# A helical minibinder against an L7Ae-family ribosomal protein

The target was a protein of the ribosomal protein L7Ae/L30e/S12e/Gadd45 family from Aminomonas paucivorans, and the sequence used may represent just one domain of it.

Target sequence: MEGGPKREERILGCLGILRRMGALVPGQDRVERALRSSGKWLVLFAEDTNGAVLRRLGALAARQGATIRPLKGIDRRLLGERLGLRPVQVLALPADEPLAERLSGWCDEGSDVHEQNQGV

The starting binder had 67 residues: MSEEEERRRRYRILKRKLRELFRELYERGEVSEFEIELLEDLFDWLVRKGQIRSPEDVERFVEIYRQ

The two are predicted to dock like this:
């Protein structure tokens, strides 16, 4: 596997760096507190995020002008395992963090091509 | 020399130091090429914010990653 990392590996590797550098906010309570504070956020949801959690934090994120991205292919167990945490459904990081745009782009790969699910 | 040229010169000195440290980690298998690419992006941002200004700051940046 020396041909470069796959999409999910790029995302998880990047999140690992952010966690080690102290830039990642993991978990519902911490993410909610971050969203209510000043600043702009990127909020990432694991693929299997509980629907009630998704609706509640998604609505809060939208009100605060945060960017929201689903982590397709990456569930809470995989996130926890790769980040050295218990299973985690939601993460946040500052939107002006330089890696935030990379993460958003990788989350968008293959999801916006032929957007037949979105009706656009 | 303009202030912009001096800033660019200082940046190159800091970046060279960073790459020397990353070369050592890479040779020991402690960082991958992909990780270096991401860490360099973060480094550049911290330099622009004035949080990395000296070779000692560069050493601290790398040490935080290693922990």

On the target, the site included a helical stretch carrying Arg10, Gly13, Cys14, Ile17, Leu18, Arg20 and Met21, along with helical Leu99, Arg102 and Trp106. Loops contributed Pro5, Ala23, Asp96, Glu97 and Pro98. The binder met this surface with its second and third helices.

All structures and binding effects described here were computed, not measured, so however plausible, they remain predictions. Each round was compared with the baseline, meaning the best design up to that point.

## The second helix along target Ile17 and Arg102

In round 1, where Phe34Leu was made, the binder's predicted affinity fell sharply. Phe34, in the binder's second helix, had rested against target Pro5, Arg10 and Trp106. With leucine there, the complex could not be modelled reliably. A broad aromatic ring probably covered these side chains in a way that a smaller, branched group could not.

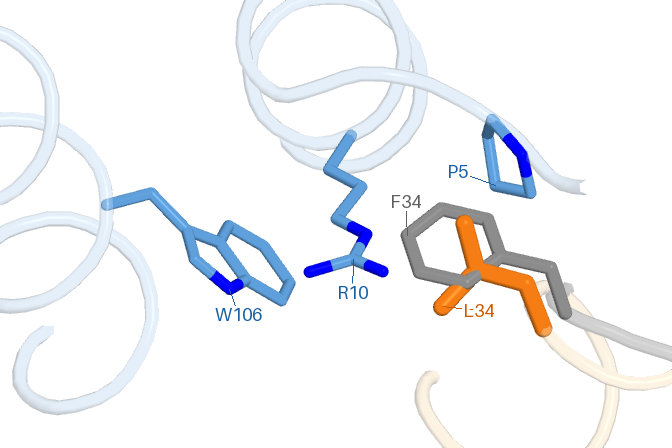
Phe34Leu with target Pro5, Arg10 and Trp106, showing the old side chain in gray, the new one in orange and target residues in blue. The close-ups each come from a single predicted structure, whose polar contacts are dashed; the description keeps to bonds found in a majority of the models.

Against the baseline, the Leu39Asn variant of round 2 lost heavily on predicted affinity. Binder Leu39 had made a nonpolar contact with target Ile17, and the variant had no dependable placement. Asparagine is close to leucine in size, but an isoleucine side chain offers its amide no hydrogen-bonding partner, which may explain the loss.

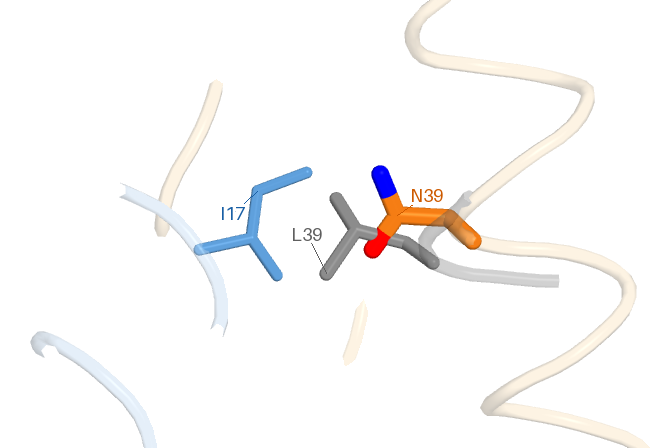
Leu39Asn beside target Ile17.

Carrying Glu37Arg, the binder in round 3 was predicted to bind worse than the baseline. Binder Glu37 had lain against target Arg102, whereas the arginine found no lasting contact with the target. Farther along the helix, binder Trp45 lost touch with target Asp96 and Glu97. Replacing a negative charge with a positive one next to Arg102 probably turned attraction into repulsion.

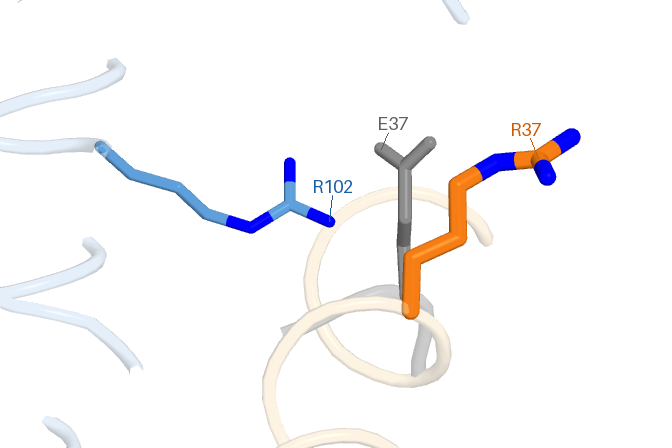
Glu37Arg near target Arg102.

For binding to the target, Leu38Asp in round 4 was computed to be strongly detrimental. Binder Leu38 had sat in the middle of the site, among target Cys14, Ile17, Leu99 and Arg102. Aspartate left the binding mode unresolved. Even with an arginine nearby, stripping water from a carboxylate in this largely nonpolar patch was likely too costly.

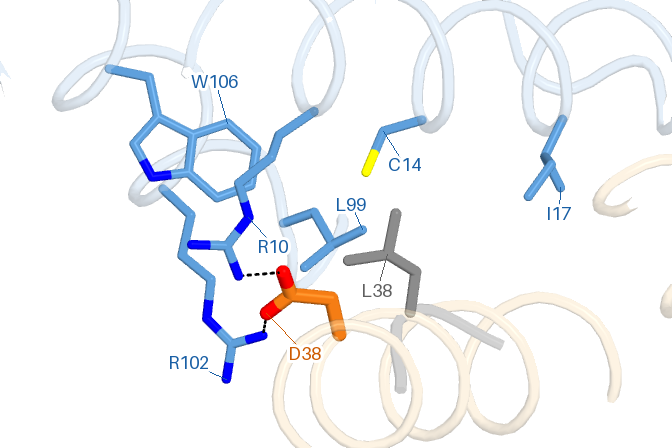
Leu38Asp among target Arg10, Cys14, Ile17, Leu99, Arg102 and Trp106.

## The flanks and centre of the site

The Ile64Ser variant of round 5 was expected to leave the binder about as able to bind the target as before. Ile64, in the binder's third helix, had touched target Met21, and serine still did. This position apparently did not need a large hydrophobic group. The tie left the baseline in place.

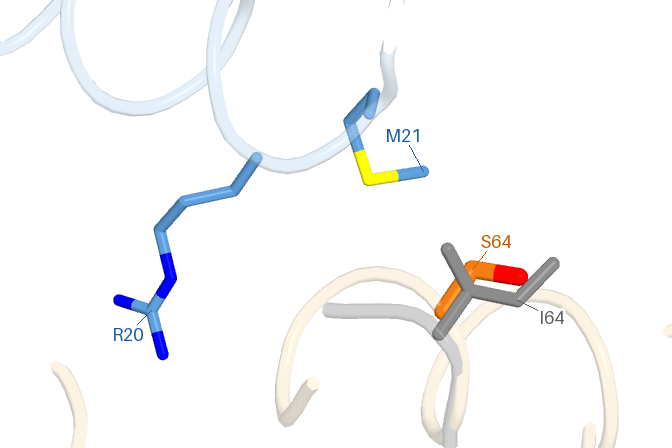
Ile64Ser with target Arg20 and Met21.

Round 6 introduced Trp45Arg, a predicted regression from the baseline. Binder Trp45 had leaned on the target loop formed by Asp96, Glu97 and Pro98, and had hydrogen-bonded to the Asp96 backbone. Arginine might seem a natural partner for an acidic loop, but the variant gave no trustworthy complex, so the contacts could not show why it fared worse.

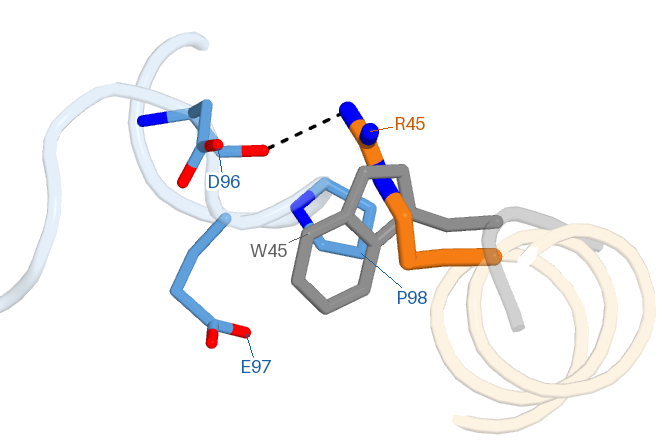
Trp45Arg beside target Asp96, Glu97 and Pro98.

In round 7, where Leu38Glu was made, modelled affinity dropped steeply. As with aspartate, the binder's position became uncertain once Leu38 no longer lay among target Cys14, Ile17, Leu99 and Arg102. The extra methylene did not help, which suggested that the trouble was a buried charge more than a short side chain.

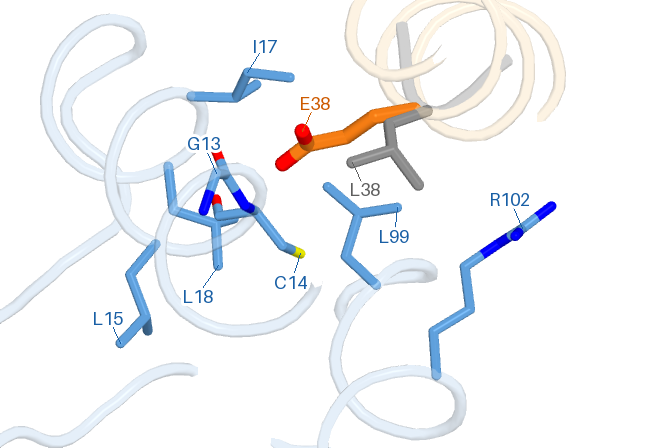
Leu38Glu, laid onto the earlier design's pose, with target Gly13, Cys14, Leu15, Ile17, Leu18, Leu99 and Arg102.

Against the baseline, the Arg66Val variant of round 8 lost on computed affinity. Neither residue at this position, near the end of the binder's third helix, held a consistent contact with the target. Elsewhere, binder Glu35 came away from target Ile17, and binder Trp45 no longer lay against target Asp96. The local contacts did not explain the result, though valine's poor fit to helices may have had an indirect effect.

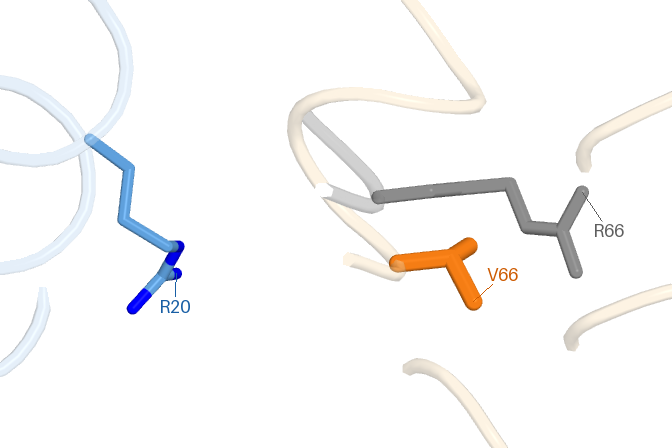
Arg66Val with target Arg20.

Carrying Leu39Gly, the binder in round 9 was predicted to bind far worse than the baseline. The edit removed the side chain that had met target Ile17, and no reliable complex emerged. Glycine can also loosen a helix, but the feature it shared with asparagine was the loss of leucine's nonpolar surface, making that the simpler explanation for both.

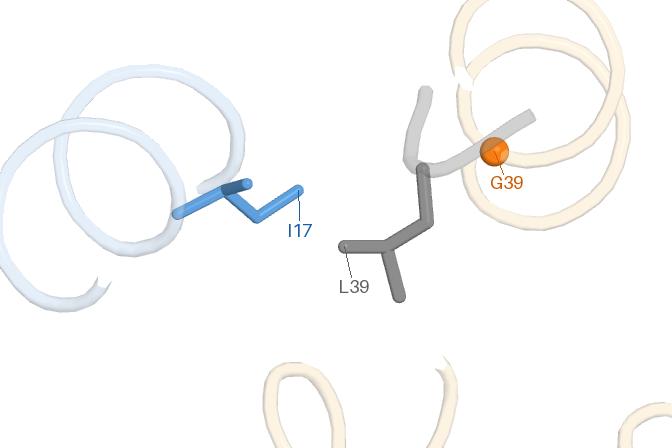
Leu39Gly beside target Ile17.

For predicted binding, Glu35Arg in round 10 was roughly neutral. Both side chains at binder position 35 lay against target Ile17, probably through their aliphatic stems, which would explain why the sign of the charge mattered little. Binder Ile64 gained a backbone hydrogen bond to target Arg20, while binder Trp45 lost its packing against target Asp96 and Glu97, and binder Phe61 parted from target Met21. The edit was not kept.

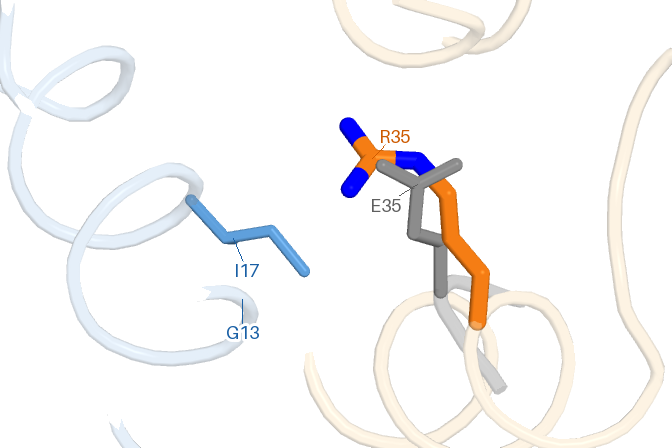
Glu35Arg with target Gly13 and Ile17.

## Around target Glu97 and Arg102

The Leu42Lys variant of round 11 was expected to leave the binder better able to bind the target. Binder Leu42 had touched target Met21 and Pro98. Lysine kept those contacts and added a salt bridge to target Glu97, although binder Trp45 no longer rested against target Asp96 or Glu97. Lysine seemed suited to this boundary, with a hydrocarbon stem for the nonpolar residues and a charged tip for the acidic loop. This variant became the baseline.

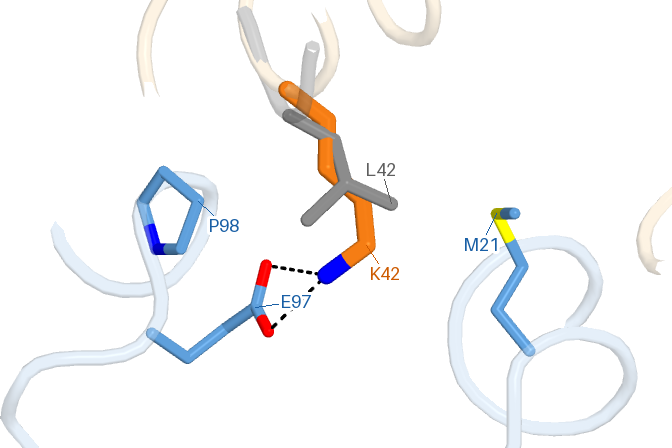
Leu42Lys with target Met21, Glu97 and Pro98.

Round 12 brought Lys42Gln, a large predicted regression from the new baseline. Glutamine still touched target Met21 and Pro98 and also reached Leu99, but the salt bridge to Glu97 became a hydrogen bond. It offered neither lysine's charge nor leucine's fully nonpolar surface, which may be why plentiful contacts were not enough.

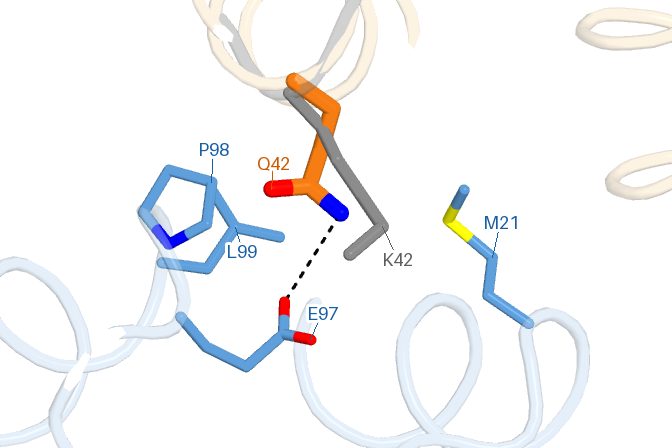
Lys42Gln with target Met21, Glu97, Pro98 and Leu99.

In round 13, where Glu37Tyr was made, predicted affinity fell a long way. In this baseline, binder Glu37 had both lain against target Arg102 and formed a salt bridge with it. Tyrosine stayed in contact through a hydrogen bond and packing, while binder Leu38 lost touch with Arg102. Together with the earlier arginine edit, this suggested that position 37 was valued for its negative charge.

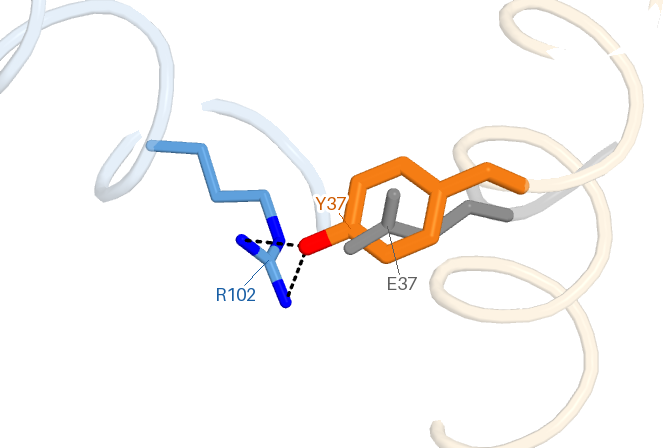
Glu37Tyr beside target Arg102.

Against the baseline, the round 14 variant, combining Glu37Lys and Leu38Tyr, lost badly on modelled affinity. Binder Glu37 had paired with target Arg102, and binder Leu38 had nestled among target Cys14, Ile17, Leu99, Arg102 and Trp106. The variant could not be placed with any certainty. Lysine may have repelled Arg102 and tyrosine may have crowded the central patch, but their effects could not be separated.

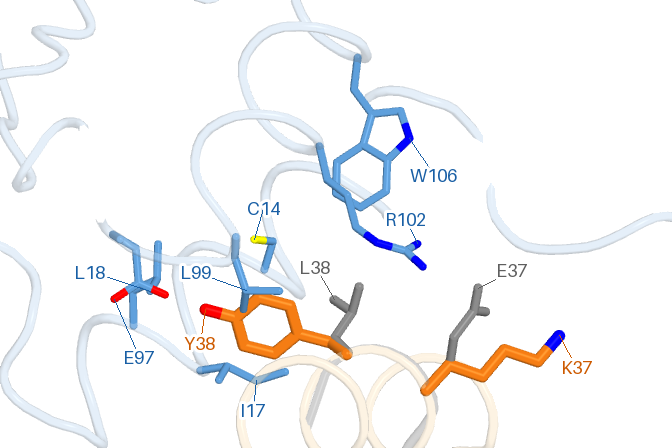
Leu38Tyr and Glu37Lys, laid onto the earlier design's pose, with target Cys14, Ile17, Leu18, Glu97, Leu99, Arg102 and Trp106.

Carrying Asp41Ile, the binder in round 15 was predicted to bind better than the baseline. Binder Asp41 had formed a salt bridge with target Arg102. Isoleucine gave that up and settled against target Pro98, Leu99 and Arg102, while binder Glu37 and Leu38 ceased to pack against the arginine. Covering nonpolar surface was apparently worth more than this ion pair, perhaps because Glu37 could still supply a countercharge. Ile41 joined Lys42 in the baseline.

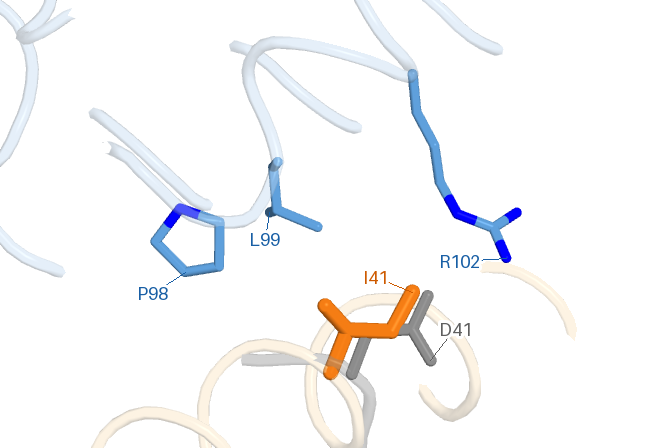
Asp41Ile with target Pro98, Leu99 and Arg102.

## Around target Trp106, Met21 and the Asp96 loop

For binding to the target, Phe34Leu, repeated on this baseline in round 16, was computed to be detrimental. This time the complex could be read: leucine kept target Pro5 and Arg10 but lost Trp106, and binder Ile41 slipped away from target Arg102. The penalty was milder than in round 1, and the missing contact suggested that phenylalanine was valuable for reaching the tryptophan.

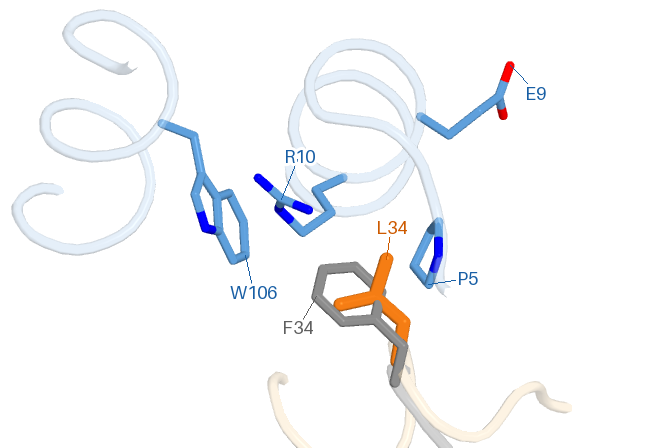
Phe34Leu with target Pro5, Glu9, Arg10 and Trp106.

The round 17 variant, pairing Trp45Gly with Ile64Thr, was expected to leave the binder better able to bind the target. Binder Trp45 had by then been resting only on target Pro98, which glycine merely grazed. Binder Thr64 kept isoleucine's contact with target Met21. Binder Lys49 gained a salt bridge to target Asp96 and a hydrogen bond to its backbone, while binder Ile41 lost contact with Pro98. Removing the bulky indole may have let Lys49 approach the loop, but neither edit was tested alone. Both were carried forward.

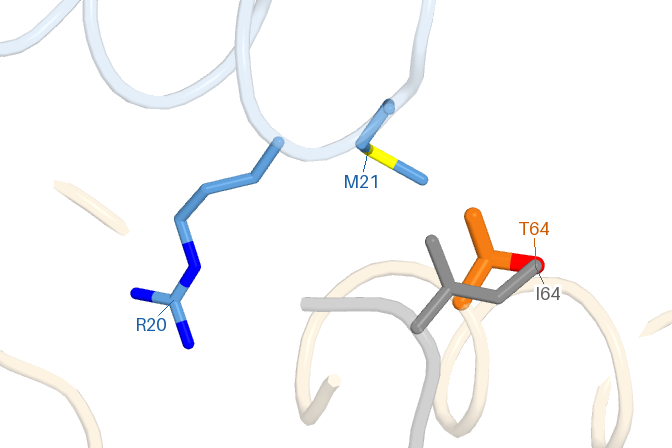
Ile64Thr with target Arg20 and Met21.

Round 18 combined the reversions Ile41Asp and Gly45Trp, a predicted step back from the baseline. Binder Asp41 traded isoleucine's contacts with target Leu99 and Arg102 for a salt bridge to the arginine, and binder Trp45 again lay on target Pro98. Binder Glu37 and Leu38 regained packing against Arg102, and binder Lys42 gained Pro98 but lost Leu99. Binder Lys49 lost its bonds to target Asp96. This fitted a preference for a nonpolar residue at 41 and room at 45, although the loss could not be divided between the edits.

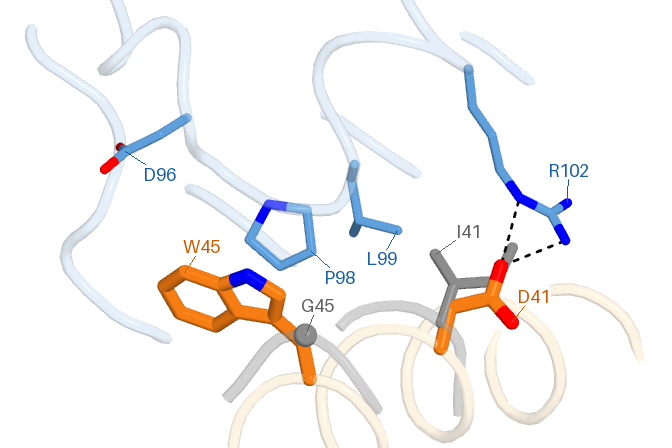
Ile41Asp and Gly45Trp with target Asp96, Pro98, Leu99 and Arg102.

## The resulting interface

The best design was that of round 17, carrying Asp41Ile, Leu42Lys, Trp45Gly and Ile64Thr. It was predicted to bind far better than the starting binder, and its interface was modelled with confidence.

Final sequence: MSEEEERRRRYRILKRKLRELFRELYERGEVSEFEIELLEIKFDGLVRKGQIRSPEDVERFVETYRQ

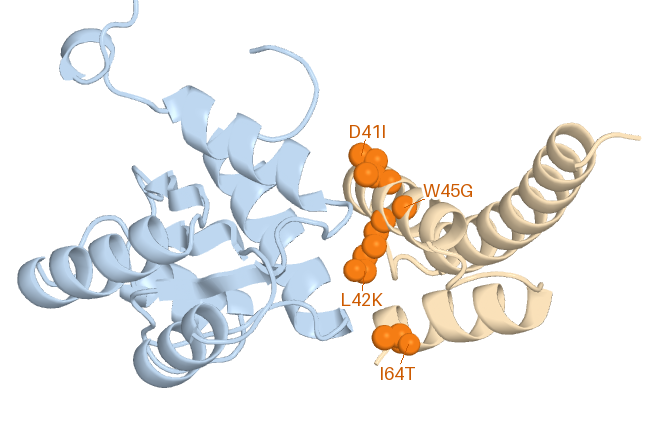
The whole final complex, with the target in pale blue, the binder in pale orange and side chains that differ from the start as orange spheres.

## What the target wants from a binder

The predictions favored a hydrophobic strip along the binder's second helix. It comprised an aromatic Phe34 against target Pro5, Arg10 and Trp106, Leu38 among target Cys14, Ile17, Leu99 and Trp106, Leu39 against target Ile17, and Ile41 against target Leu99 and Arg102.

Around that strip they favored matched charges: binder Glu37 for target Arg102, and binder Lys42 for target Glu97, with the lysine also touching Met21 and Leu99. Binder Lys49 paired with target Asp96 when position 45 was glycine, though that arrangement was never tested in isolation. On the third helix, binder Phe61, Thr64 and Tyr65 covered target Met21, and Tyr65 hydrogen-bonded to target Arg20. Phe61 and Tyr65 were never varied, while position 64 tolerated a small polar residue and position 35 a reversed charge.

In the binder, the predictions argued against leucine at 34, acids at 38, asparagine or glycine at 39, loss of the negative charge at 37, glutamine at 42, arginine at 45 and valine at 66. Overall, they favored nonpolar side chains over the middle of the site and charged ones at its rim, where an opposite charge lay within reach.